Client: The target is the stress response regulator gls24 homolog from Lactobacillaceae.

Target sequence: MEGKTMTQENSSVATVLTYDDSVLTKIAGNTVRDVDGVLSLEGNLIDSVTDRFSDETDPSTGVKVDLDNDDKEVKLAMDAVLEYGKCIPTVFNKITTKLTQTITEMTDLKPTEIKIHVKDLQTRDEFLKKNQKKDKGEKKK

Starting minibinder: MRLVVILTKRDAYALAREARLYGVRFEVGDAEDPYSLDVAMYSDSAESDRRIYAALLRFFAKLN

Predicted starting complex, target first:
Amino acid sequence: MEGKTMTQENSSVATVLTYDDSVLTKIAGNTVRDVDGVLSLEGNLIDSVTDRFSDETDPSTGVKVDLDNDDKEVKLAMDAVLEYGKCIPTVFNKITTKLTQTITEMTDLKPTEIKIHVKDLQTRDEFLKKNQKKDKGEKKK
Amino acid sequence: MRLVVILTKRDAYALAREARLYGVRFEVGDAEDPYSLDVAMYSDSAESDRRIYAALLRFFAKLN
Repeated sequence: MEGKTMTQENSSVATVLTYDDSVLTKIAGNTVRDVDGVLSLEGNLIDSVTDRFSDETDPSTGVKVDLDNDDKEVKLAMDAVLEYGKCIPTVFNKITTKLTQTITEMTDLKPTEIKIHVKDLQTRDEFLKKNQKKDKGEKKK
Repeated sequence: MRLVVILTKRDAYALAREARLYGVRFEVGDAEDPYSLDVAMYSDSAESDRRIYAALLRFFAKLN
């Protein structure tokens, strides 16, 4: 035990801040869902239609993390359906910028990799039609 | 920071081609899905970000 802890364990009470993957997947999902041009993350399509208490408010759907609590680094991966009429590079840039900003504001982790799996490019019409097929099942709120 | 896009093999090679043309530092690697590849592009400066953006613009313009 020197004047410098190996990871904040140098206090008279050894304290270690670590995160569960679900914390980061939730942060990432919430952040990305705010980006114009992201139609859905994998599974979010169902969540928006079936936004019920029991299983539908999980923003971590379609997000995976590789969290290194020792080095305080995080790698994020997500599956997204992006909107074809949008400037996709701008959408991509907003995703990465917002994720980096939010993670560094909310945690002591450094995002070192952001991986995006573009599941599909859909026009808003295509996306709405797919959702309207489910909506034509007349699921009223 | 590494910005990675997972694409089908065809699309990954197309993005890699644009990345090379725009001077983006990149690498192509295997993805978990055998029909896909990872295209990693390194975002370390405003210049690298602009080059990545240009490569993405060109790549996505060709998808249509």

Consultant: Every structure and effect here is a prediction, and none rests on measured binding.

Client: In the binder's second helix, F60 rests against the target's I88 and P89. What does F60M do?

Consultant: Predicted affinity is lower, so the starting design remains the parent, the one each swap is made on. The mutant has no reliable modelled placement, but the flat ring may suit this patch better than a flexible chain.

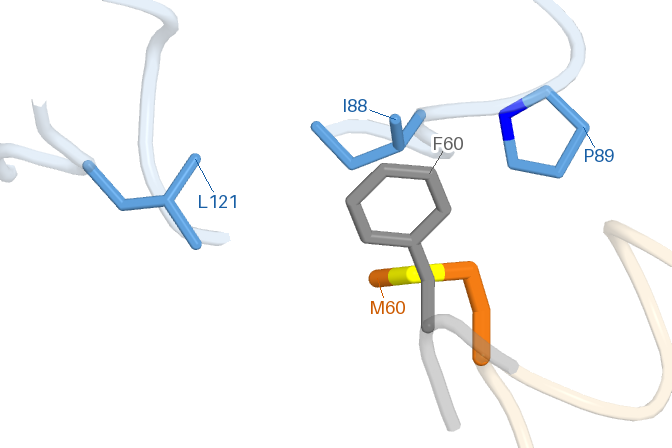
Binder swap F60M beside target I88, P89 and L121, with the old side chain gray, the new one orange and target residues blue. The close-ups each come from a single predicted structure, whose polar contacts are dashed; the discussion ignores those that don't recur across predictions.

Client: And F60V, at that same contact?

Consultant: This also lowers predicted affinity, and the binding geometry is uncertain. Valine is hydrophobic but perhaps too short to replace the ring.

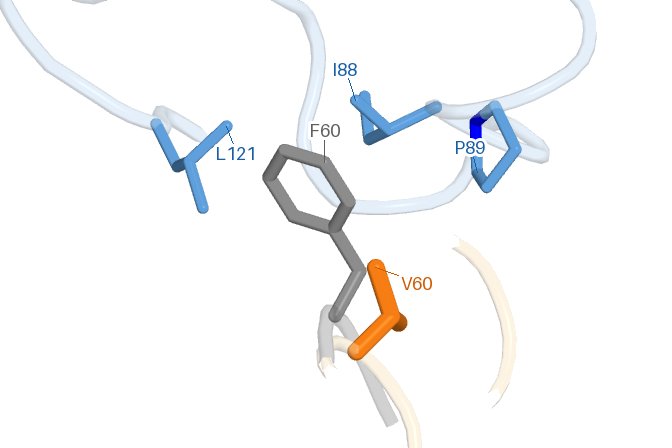
F60V laid onto the parent's pose, near target I88, P89 and L121.

Client: L3, in the binder's first strand, touches F92 and T96 on a target helix. How does L3A fare?

Consultant: Its predicted affinity is lower. No dependable arrangement emerges, though a lone methyl group probably cannot reach that helix.

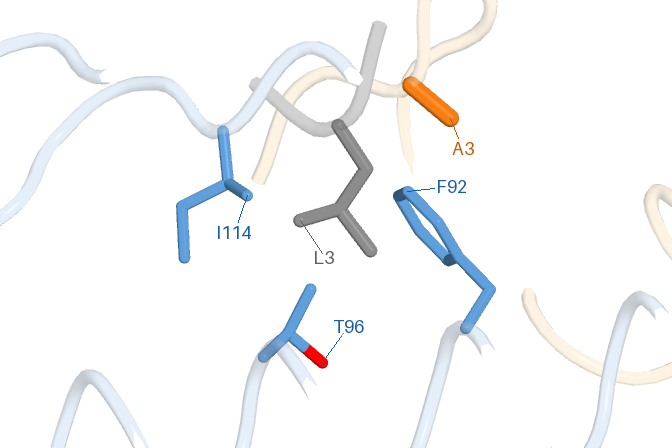
L3A with target F92, T96 and I114.

Client: What about L3K, facing the same pair?

Consultant: Predicted affinity is higher, and this mutant becomes the parent. K3 keeps both contacts and hydrogen-bonds to target T96, so its carbon chain likely stands in for leucine while its amine adds a polar link. Elsewhere, binder E32 gains a salt bridge to target K64, and binder D38 settles against target K115.

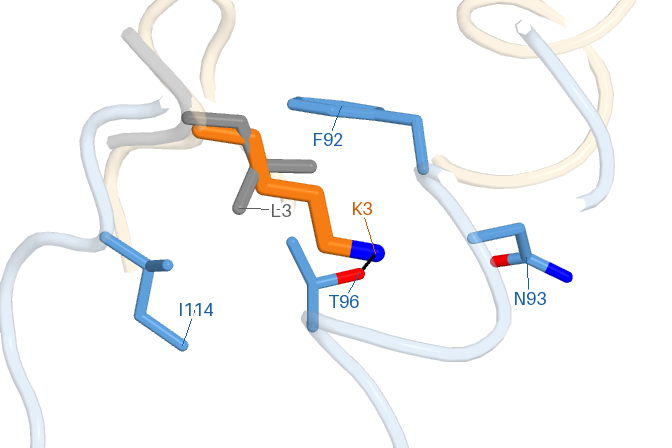
L3K with target F92, N93, T96 and I114.

Client: Binder V4 lies against target E113 and K115, with backbone hydrogen bonds to I114 and I116. What happens with V4D?

Consultant: Much lower predicted affinity results, with no trustworthy model of the complex. Aspartate is a poor strand former, so it may disrupt the pairing of binder and target strands, and target E113 could repel it.

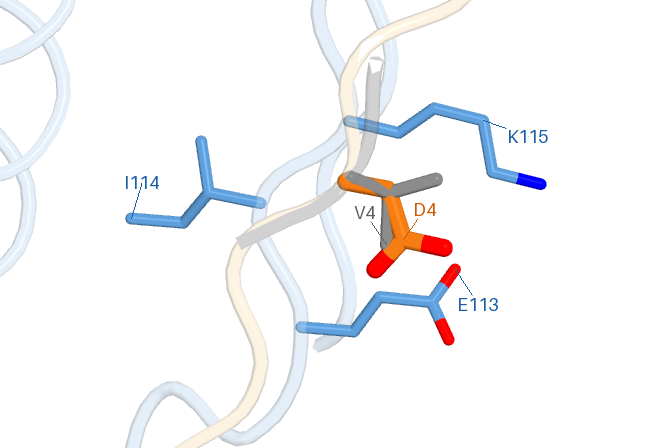
V4D with target E113, I114 and K115.

Client: M1 begins that binder strand, touching target P111, T112 and I114. What of M1R?

Consultant: Predicted affinity is far lower. The new contacts are unclear, but a charged tip plausibly sits badly beside proline and isoleucine.

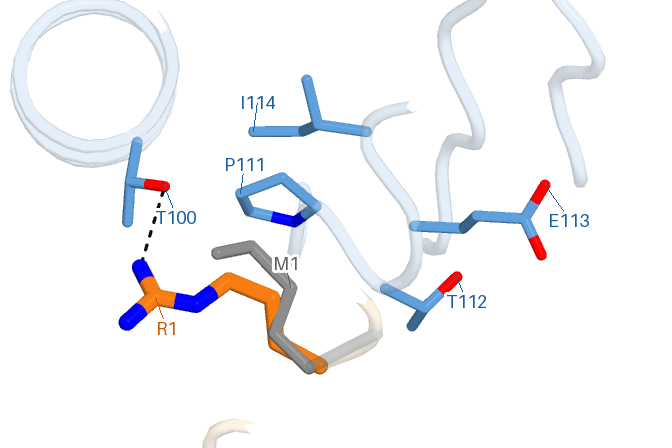
M1R with target T100, P111, T112 and I114.

Client: Binder I6 meets target K115 and H117, and its backbone bonds to I116. Does I6V change anything?

Consultant: It gives higher predicted affinity and joins L3K in the parent. V6 has the same partners, so the contacts don't explain the gain. Valine may fit more easily while keeping the branching near the backbone that favors strands.

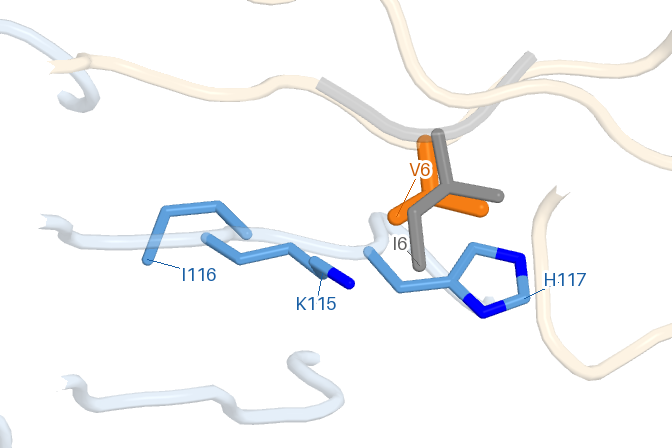
I6V with target K115, I116 and H117.

Client: Binder K3 touches target F92 and hydrogen-bonds to T96. How about K3M?

Consultant: This mutant is far lower in predicted affinity. Methionine still touches both residues but loses the hydrogen bond, suggesting that lysine's tip matters as well as its length.

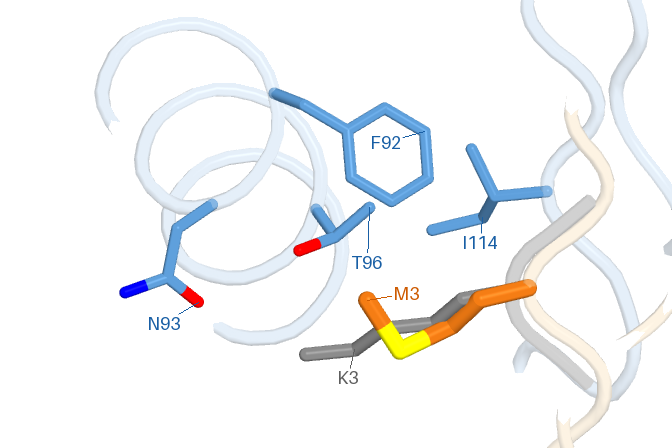
K3M with target F92, N93, T96 and I114.

Client: V5, on the same binder strand, also leans on target F92. What does V5N do?

Consultant: It leaves predicted affinity much lower and the binder's placement unresolved. Asparagine probably offers the ring a poorer hydrophobic partner and supports the strand less well.

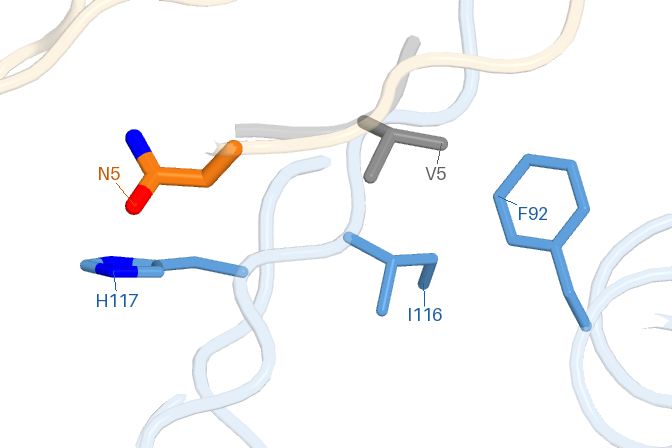
V5N laid onto the parent's pose, near target F92, I116 and H117.

Client: And K3Q, replacing the lysine that meets target F92 and T96?

Consultant: Predicted affinity is lower than the parent's. Glutamine keeps both contacts without the hydrogen bond, so polarity alone seems insufficient.

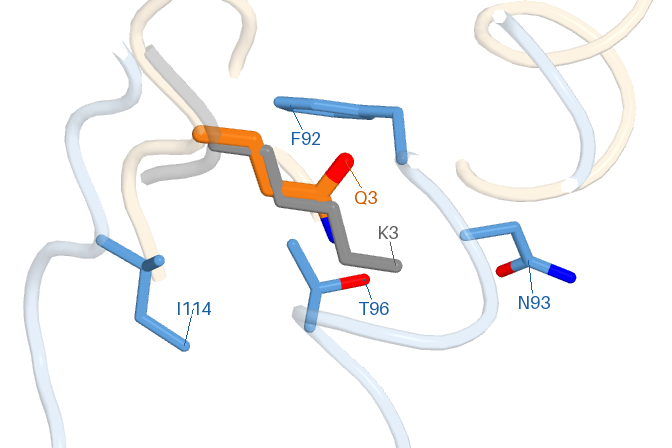
K3Q with target F92, N93, T96 and I114.

Client: S36, in the binder's third strand, has no consistent contact with the target. What comes of S36Y?

Consultant: The swap yields higher predicted affinity and is carried forward with L3K and I6V. Y36 lies against target H117. Its ring likely spans a gap that serine cannot, extending the interface.

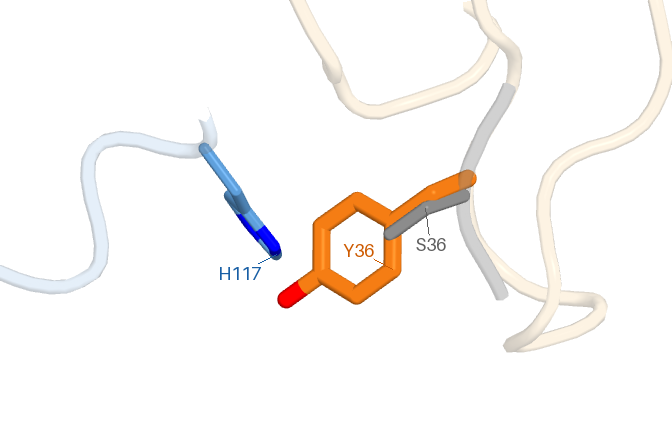
S36Y with target H117.

Client: What about M1S, where the binder's methionine meets target P111, T112 and I114?

Consultant: Predicted affinity comes out far lower. Serine retains only the T112 contact. Together with M1R, this suggests the position needs both reach and a nonpolar side chain.

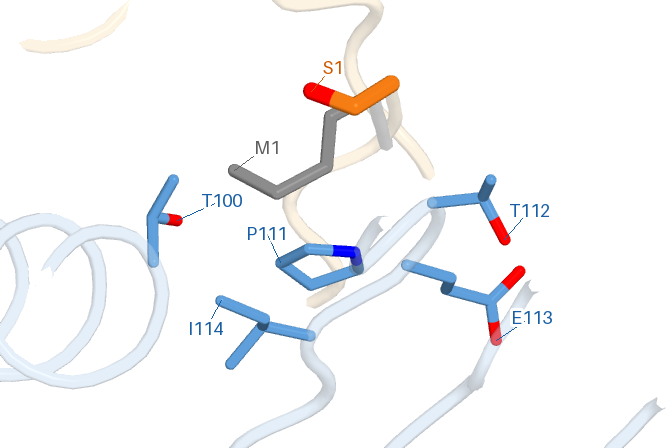
M1S with target T100, P111, T112 and I114.

Client: Back at binder F60, against target I88 and P89, how does F60Y do?

Consultant: Its predicted affinity is much lower. Tyrosine touches the same two residues, leaving the drop unexplained by contacts. One possibility is that its hydroxyl is crowded or shielded from water without a partner.

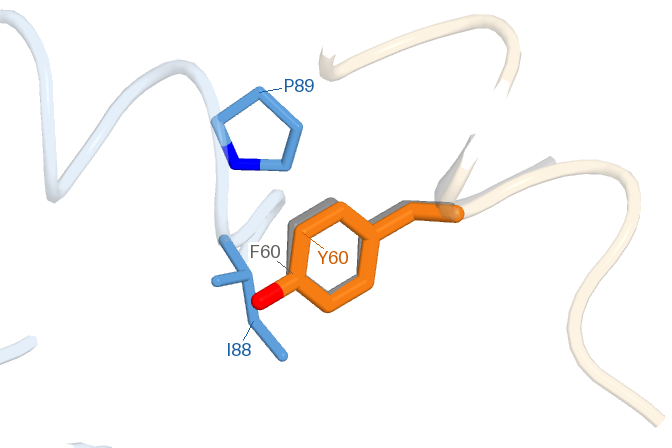
F60Y with target I88 and P89.

Client: What if K3N replaces the lysine beside target F92 and T96?

Consultant: Then predicted affinity is far lower. Asparagine touches both but makes no hydrogen bond to T96. It is shorter than glutamine, which may be why it costs more.

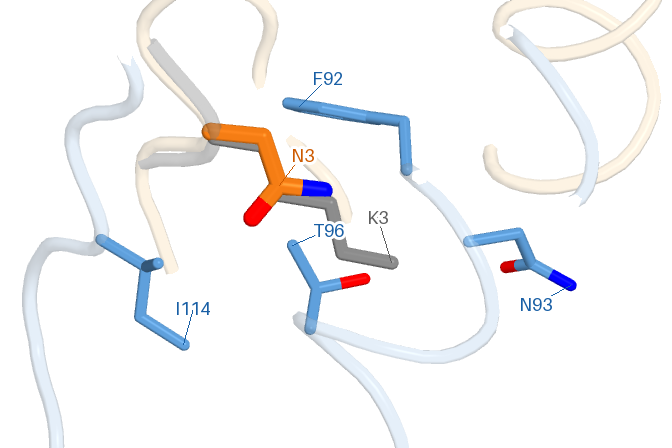
K3N with target F92, N93, T96 and I114.

Client: Binder V6 contacts target K115 and H117 and pairs with the I116 backbone. What does V6L bring?

Consultant: A much lower predicted affinity. L6 keeps those interactions, but binder Y36 loses target H117, and binder E32 loses its salt bridge to target K64. Leucine is larger and branches farther out, so it may displace its neighbors.

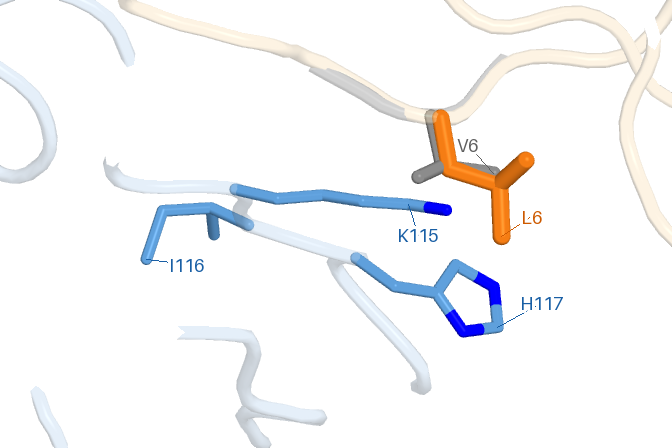
V6L with target K115, I116 and H117.

Client: And F60Q, in place of the ring on target I88 and P89?

Consultant: Predicted affinity is lower. Glutamine keeps both contacts and adds a hydrogen bond to the I88 backbone, which apparently does not make up for losing the nonpolar ring.

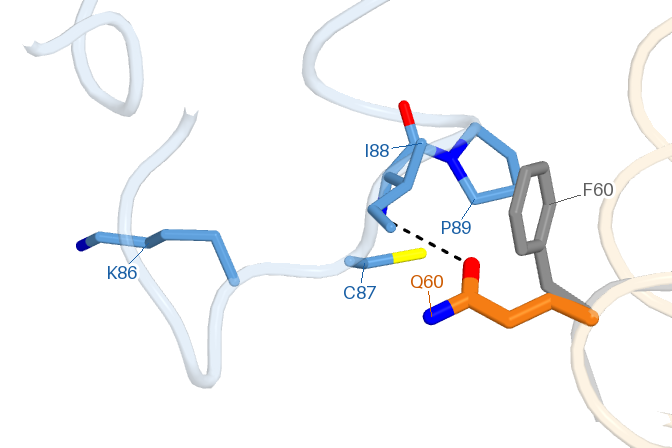
F60Q with target K86, C87, I88 and P89.

Client: L56, in the binder's second helix, sits against target P89 and F92. How does L56Y compare?

Consultant: Predicted affinity is essentially unchanged, and the parent keeps leucine. Y56 holds both contacts, while binder Y53 gains one with target N93. There seems to be room for a ring here, but little benefit.

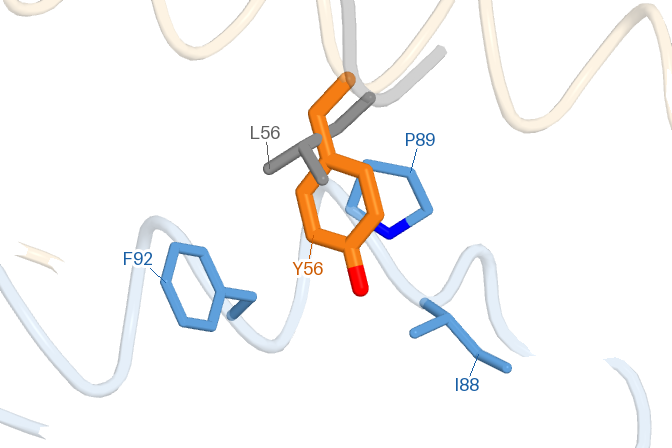
L56Y with target I88, P89 and F92.

Client: What about V4I, where the binder's valine touches target E113 and K115 and bonds to the I114 and I116 backbone?

Consultant: That lowers predicted affinity. All those interactions persist, so they offer no explanation. The extra carbon may simply fit less well.

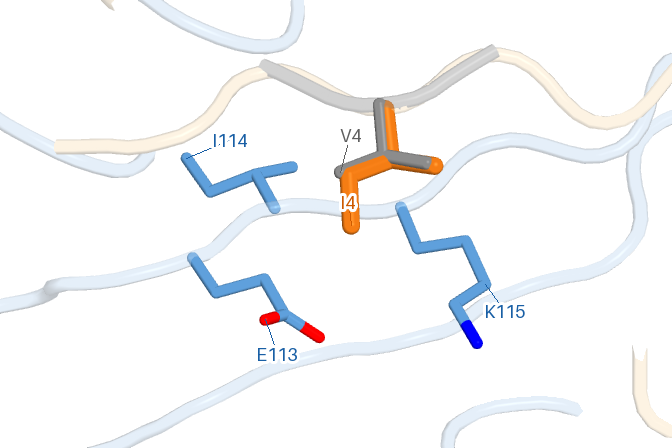
V4I with target E113, I114 and K115.

Client: Which design ranks highest overall?

Consultant: The one carrying L3K, I6V and S36Y. Its predicted affinity is far higher than the starting design's, and its interface is modelled with confidence.

Its sequence: MRKVVVLTKRDAYALAREARLYGVRFEVGDAEDPYYLDVAMYSDSAESDRRIYAALLRFFAKLN

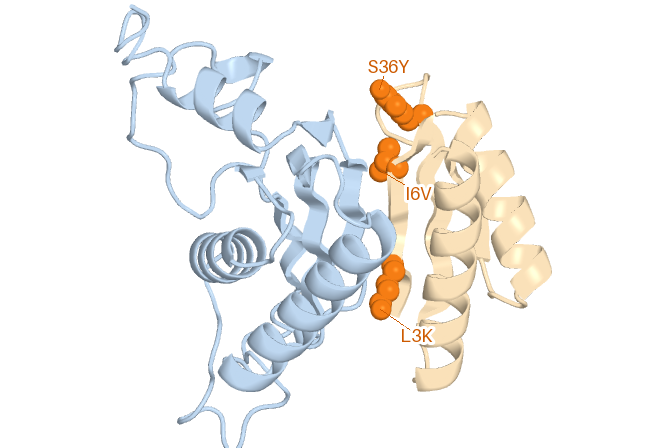
The whole final complex, with the target pale blue, the binder pale orange and the side chains that differ from the start as orange spheres.

Client: So what does this target want from a binder?

Consultant: The predictions favor a binder strand that pairs with the target's backbone at T112, I114 and I116, through binder R2, V4 and V6. On one face, they favor a long nonpolar methionine at position 1, a lysine at 3 that lies along target F92 and hydrogen-bonds to T96, and a hydrophobic valine at 5.

On the other face, compact valines do best at binder positions 4 and 6, with a tyrosine at 36 reaching target H117. Modelled salt bridges join binder R2, E32 and D38 to target E113, K64 and K115 respectively, though no swap tests those binder residues.

The binder's second helix covers target P89 with Y53, L56, L57 and F60. Phenylalanine is preferred at 60 over every alternative tried, while 56 accepts leucine or tyrosine.

The predictions argue against arginine or serine at binder position 1, replacing the lysine at 3, aspartate at 4, asparagine at 5, extra bulk at 4 or 6, and even an added hydroxyl at 60.